The target is a DUF3562 domain-containing protein from Mycobacteriaceae.

Target sequence: MAEIAEEQMIIRIERRLIAMYGHLPPDQVAGAIRNARARFEPSTVRDFIPLLIERRARAELAAAT

Starting nanobody, numbered sequentially along the chain: QVQLQESGGGLVQPGGSLRLSCAASGRSISTFDMSWFRQAPGKEREFVATAYSDDGSTFYADSVQGRFTVSRDNAKNTVYLQMNSLKPEDTAVYYCAILRIDRGGSLTPYWGQGTQVTVSS

In silico complex, binder last:
Amino acid sequence: MAEIAEEQMIIRIERRLIAMYGHLPPDQVAGAIRNARARFEPSTVRDFIPLLIERRARAELAAAT
Amino acid sequence: QVQLQESGGGLVQPGGSLRLSCAASGRSISTFDMSWFRQAPGKEREFVATAYSDDGSTFYADSVQGRFTVSRDNAKNTVYLQMNSLKPEDTAVYYCAILRIDRGGSLTPYWGQGTQVTVSS
């Protein structure tokens, strides 16, 4: 049940980043999110995981632009 | 380290407004993402809003988008949550929180003690 709420937030974050980085292919946004999810997969601070994913994916996408 | 103290909770009628404050001490908040969470009786804690430290952008849960506004005042070392158009389902204990990244990359959450918000007619 906590996983469902986390996943729903990650979906919202992906939509937000696609809009923010509209000049990049959506697949590149999905890749950045996938990379960030893998980095935080073993973390125990699950309340913050979507925010950590968003911040790290944003940093990756900013470096690409 | 950092200590967080929420205030401004109370009883309010549906449709009303309330502003919560989260005063930080021990460290400046200028380098931290500042987040609000809430927990209603018998429910899991849920995310409400974040004010990011790097560009000042904000992010909200679907359930509060358009009604709540998070802001920060770095000079007062305080973050605020303006809650408008309050509904009974907004009733919860509201917590402010930050996540520190320690040397070595370890993640340490810091939580305030919470402030009760009750929306009832």

All structures and outcomes here come from computed predictions, not from measurements of binding.

What happens with p.Leu99Arg, replacing a CDR3 leucine that packs against target Val45, Phe48 and Leu52?

Prediction: The calculation disfavors it relative to the starting design, which is the initial reference. No reliable pose emerges, probably because a long, charged side chain suits this nonpolar patch poorly.

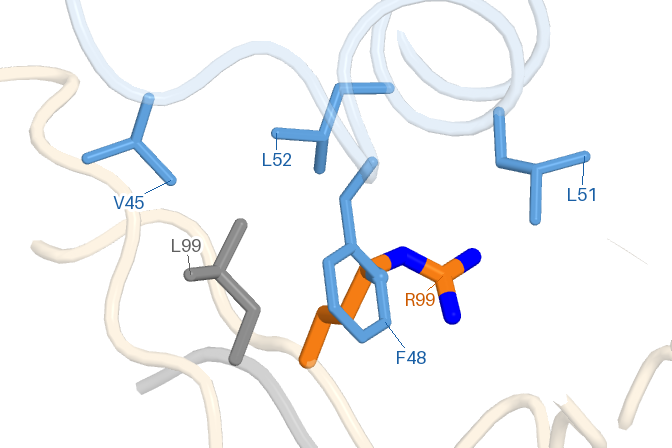
The p.Leu99Arg replacement near target Val45, Phe48, Leu51 and Leu52, with the old side chain gray, the new one orange and target residues blue. Dashes in these pictures mark polar contacts in a single prediction; only those that persist from model to model count as bonds in the text.

In CDR2, Tyr52 packs and hydrogen-bonds with target Glu54. How does p.Tyr52Asp fare?

Prediction: It is predicted to diminish binding, and the nanobody's placement becomes uncertain. Aspartate lacks the ring's reach and may be repelled by target Glu54.

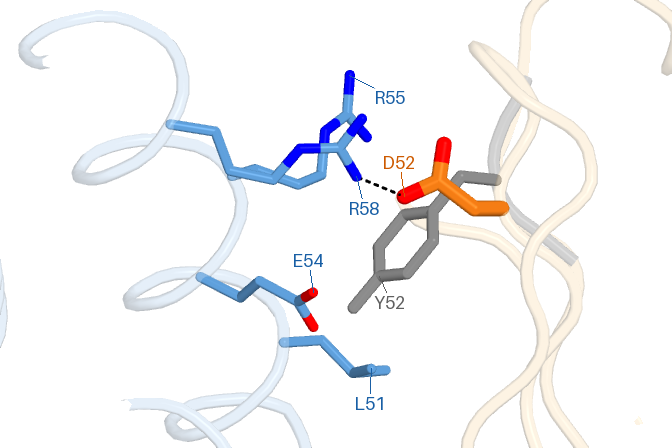
The p.Tyr52Asp replacement with target Leu51, Glu54, Arg55 and Arg58.

What does p.Leu107Tyr do, given that this CDR3 leucine rests on target Val45?

Prediction: The calculation is indifferent, so the reference stays. Tyrosine packs on target Leu52 instead, apparently trading one nonpolar contact for a comparable one.

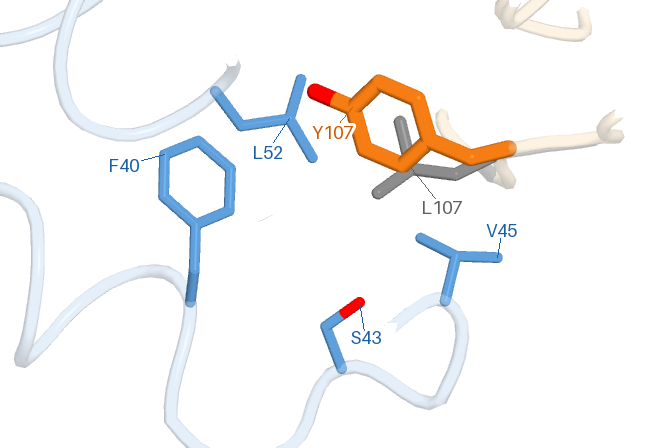
The p.Leu107Tyr replacement with target Phe40, Ser43, Val45 and Leu52.

Pro109 in CDR3 also lies against target Val45. What follows from p.Pro109Ala?

Prediction: This design is disfavored by the calculation and has no dependable pose. Alanine offers less packing surface and may loosen a loop that proline stiffens.

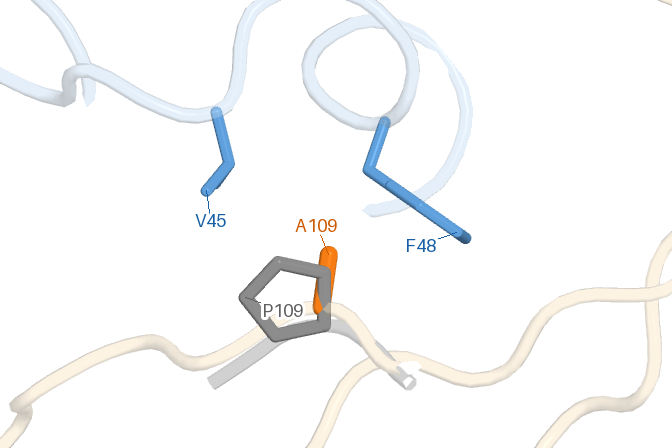
The p.Pro109Ala replacement with target Val45 and Phe48.

How does p.Ala97Phe compare, enlarging a CDR3 residue that packs on target Phe48?

Prediction: Binding is predicted to diminish. The complex cannot be modelled with confidence, which suggests that the space beside target Phe48 fits a methyl group but not another ring.

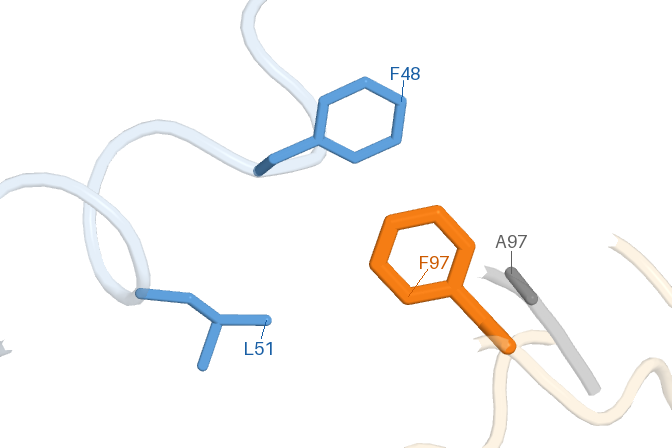
The p.Ala97Phe replacement with target Phe48 and Leu51.

Ser53 in CDR2 hydrogen-bonds to target Arg55. What is the effect of p.Ser53Phe?

Prediction: Computed binding is about the same, and serine is retained. Phenylalanine packs against target Arg55, which may make up for the lost hydrogen bond.

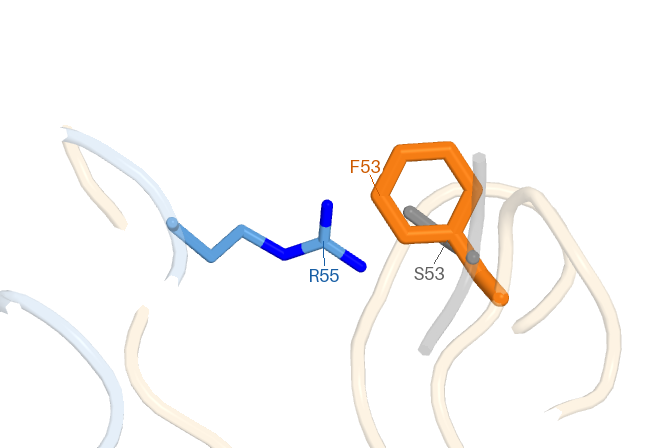
The p.Ser53Phe replacement with target Arg55.

What about p.Thr50Asn, at a CDR2 position that packs on target Leu51?

Prediction: The calculation favors this design, and it becomes the reference. Asn50 still touches target Leu51, and the binder's Tyr52 now packs there too. Removing threonine's branch near the backbone may let the neighboring ring settle closer.

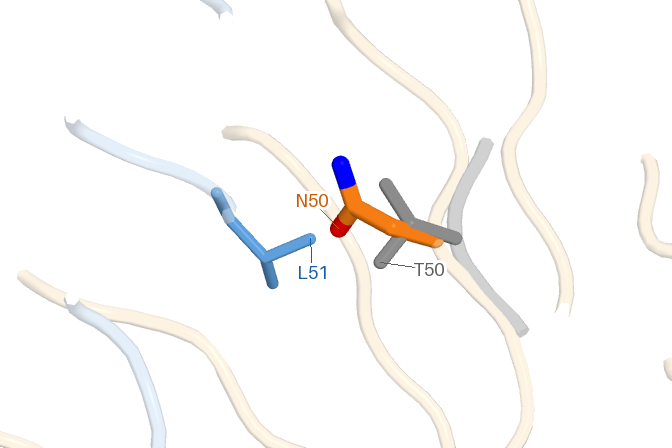
The p.Thr50Asn replacement with target Leu51.

What comes of p.Leu99Gly, removing the side chain that lies against target Val45, Phe48 and Leu52?

Prediction: It is predicted to boost binding and joins Asn50 in the reference. Gly99 only grazes target Phe48 and Leu52, but binder Ile101 now packs on that leucine. Binder Tyr52 gains packing on target Arg55 while losing its hydrogen bond to target Glu54. The freed space or added flexibility may let the surrounding residues fit better.

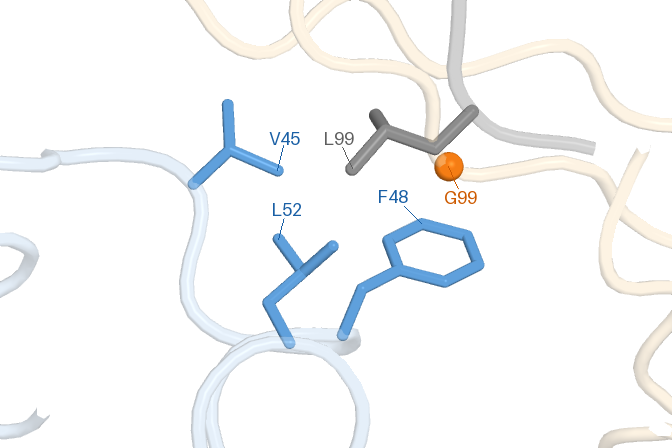
The p.Leu99Gly replacement with target Val45, Phe48 and Leu52.

With Gly99 only brushing target Phe48 and Leu52, how does p.Gly99Asn fare?

Prediction: The calculation disfavors it, so glycine stays. Asn99 packs on target Phe48, but CDR2 contacts shift. Binder Tyr52 picks up target Arg16 and regains its hydrogen bond to target Glu54, while binder Tyr52 and Asp54 stop packing on target Arg55. The backbone of binder Thr58 also loses its hydrogen bond to target Arg16. Even a modest side chain at 99 seems to alter how the nanobody sits.

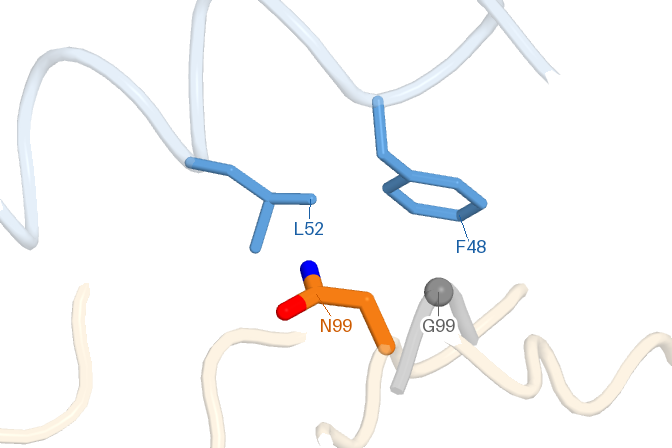
The p.Gly99Asn replacement with target Phe48 and Leu52.

Ile29 in CDR1 makes no lasting contact with the target. What does p.Ile29Phe do?

Prediction: The calculation finds little difference, and the replacement is not kept. Phe29 likewise stays out of the interface. Binder Tyr52 loses its packing on target Arg55, at no evident cost.

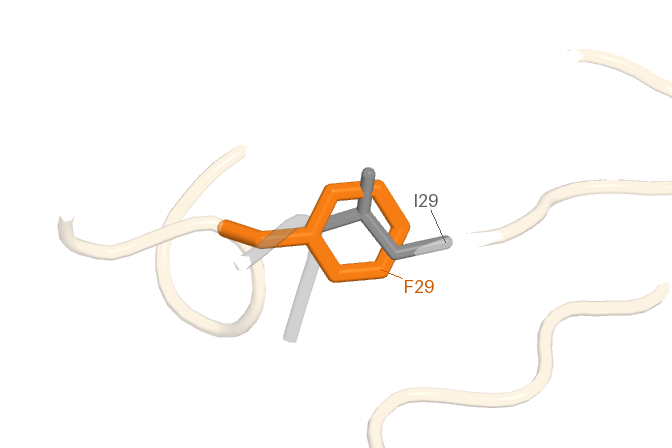
The p.Ile29Phe replacement, with no target residue near enough to draw.

What happens with p.Ser35Glu, where the CDR1 serine lightly touches target Phe48 and Leu51?

Prediction: This design is strongly disfavored by the calculation, with no trustworthy pose. Glutamate probably forces both bulk and an unpaired charge into a tight, nonpolar space.

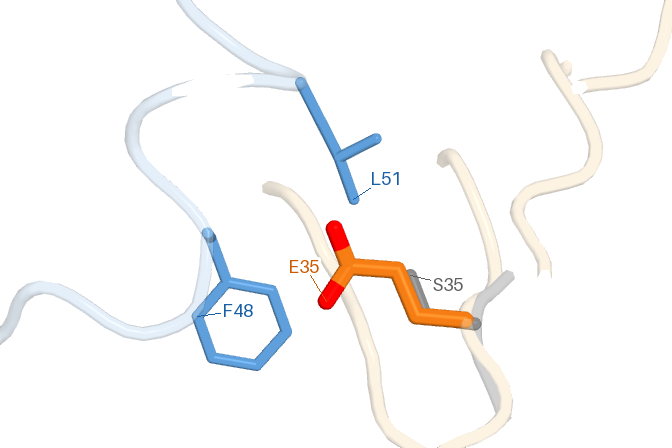
The p.Ser35Glu variant laid onto the reference pose, with target Phe48 and Leu51.

How does p.Gly99Arg compare, replacing the glycine that skims target Phe48 and Leu52?

Prediction: Binding is predicted to diminish sharply, and no convincing pose is found. Arginine now fares poorly against both leucine and glycine, consistent with a site that has little room and accepts charge badly.

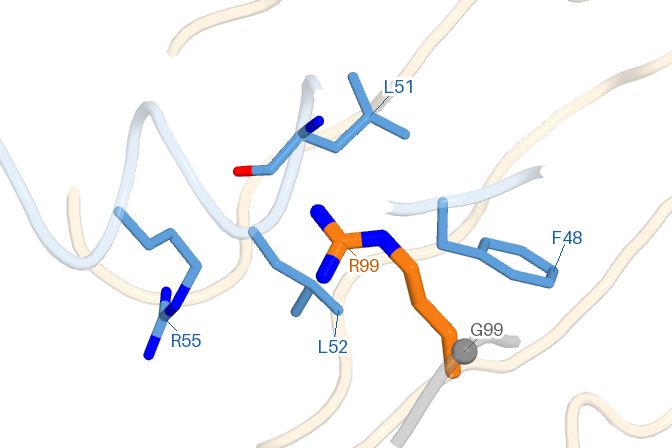
The p.Gly99Arg variant laid onto the reference pose, with target Phe48, Leu51, Leu52 and Arg55.

Ile98 in CDR3 has only marginal contact with target Phe48. What follows from p.Ile98Lys?

Prediction: The calculation strongly disfavors it. Lys98 makes no steady target contact, and binder Tyr52 regains its hydrogen bond to target Glu54. These small changes do not explain so large an effect, though isoleucine may help support the loop from within the nanobody.

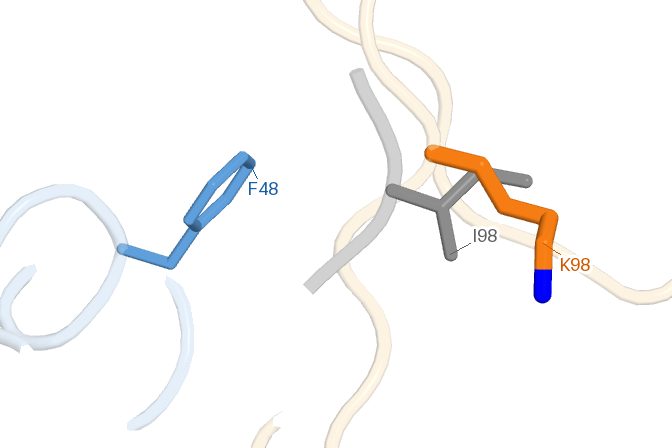
The p.Ile98Lys replacement with target Phe48.

What is the effect of p.Asp55Asn, at a CDR2 position that forms a salt bridge with target Arg58?

Prediction: This replacement is predicted to boost binding and is carried forward with Asn50 and Gly99. The salt bridge disappears, leaving Asn55 in faint contact with target Arg58, so the contacts alone do not account for the gain. With binder Asp54 next door, a neutral amide may ease the crowding of negative charge.

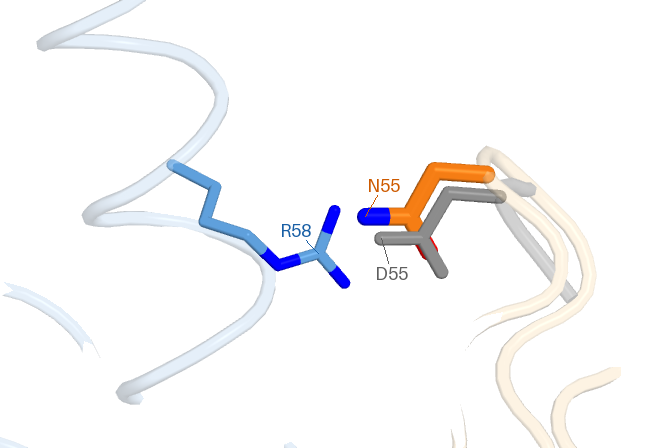
The p.Asp55Asn replacement with target Arg58.

Ile101 in CDR3 packs on target Leu52. How does p.Ile101Leu fare?

Prediction: Computed binding is essentially unchanged, so isoleucine stays. Leu101 packs on target Phe40 instead, and binder Tyr52 loses its packing on target Arg55. Either nonpolar partner seems to serve.

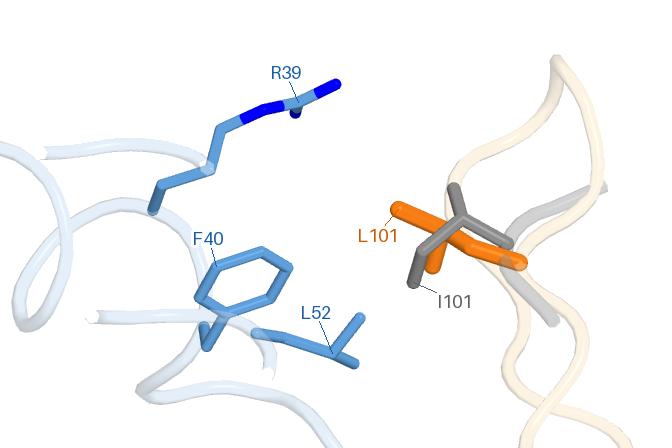
The p.Ile101Leu replacement with target Arg39, Phe40 and Leu52.

What does p.Asn50Thr do, restoring the starting residue where asparagine packs on target Leu51?

Prediction: It is disfavored by the calculation, and Asn50 is retained. Threonine also packs on target Leu51, so the contacts leave the difference unexplained. The preference for asparagine nevertheless holds with Gly99 and Asn55 present.

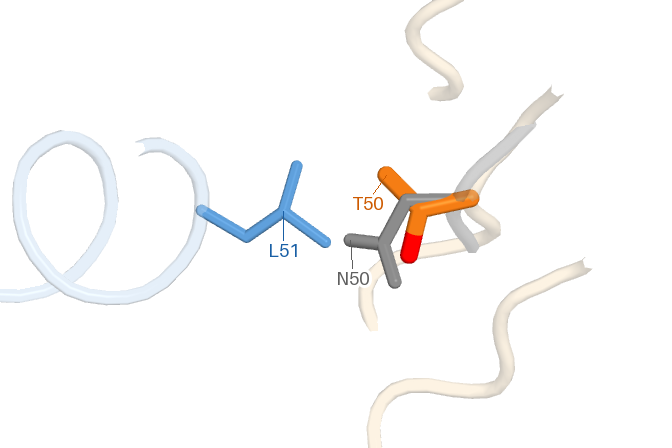
The p.Asn50Thr replacement with target Leu51.

The best design overall combines p.Thr50Asn, p.Asp55Asn and p.Leu99Gly. The calculation strongly favors it over the start, although confidence in its modelled interface is only moderate.

Final sequence: QVQLQESGGGLVQPGGSLRLSCAASGRSISTFDMSWFRQAPGKEREFVANAYSDNGSTFYADSVQGRFTVSRDNAKNTVYLQMNSLKPEDTAVYYCAIGRIDRGGSLTPYWGQGTQVTVSS

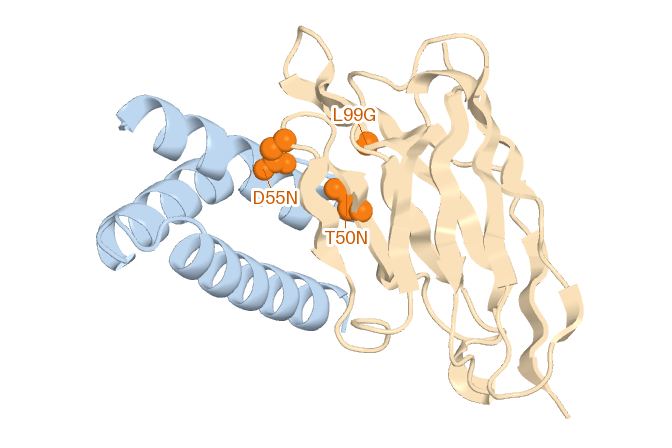
The whole final complex, with the target pale blue, the binder pale orange and the side chains that differ from the start as orange spheres.

For this target, the predictions favor a close nonpolar fit around its Val45, Phe48, Leu51 and Leu52. The binder supplies this through Ala97, Ile101, Leu107 and Pro109 in CDR3, helped by framework Phe37, Phe47 and Trp111. Small residues are preferred at binder positions 35, 97 and 99, with glycine the best of those tried at 99. Positions 101 and 107 tolerate the other bulky side chains tested. Against target Leu51, asparagine is favored over threonine at binder position 50, alongside the ring of Tyr52, which also hydrogen-bonds to that leucine's backbone.

The target's arginines take acidic and polar partners in the model. Binder Asp33 and Asp54 pair with target Arg55, Asp54 also with target Arg58, and Asp62 with target Arg12, though none of these aspartates is tested by replacement. Binder Ser53, Ser57, Thr58 and Tyr60 add hydrogen bonds, while Phe59 covers target Met9, Arg12, Ile13 and Arg16. Not every salt bridge is worth keeping, since neutral asparagine is preferred at binder position 55.

The predictions argue against charge at binder positions 35, 98 and 99, a ring at 97, and exchanging Tyr52 for aspartate or Pro109 for alanine. They favor small residues beside target Phe48 that leave room for the surrounding side chains to pack.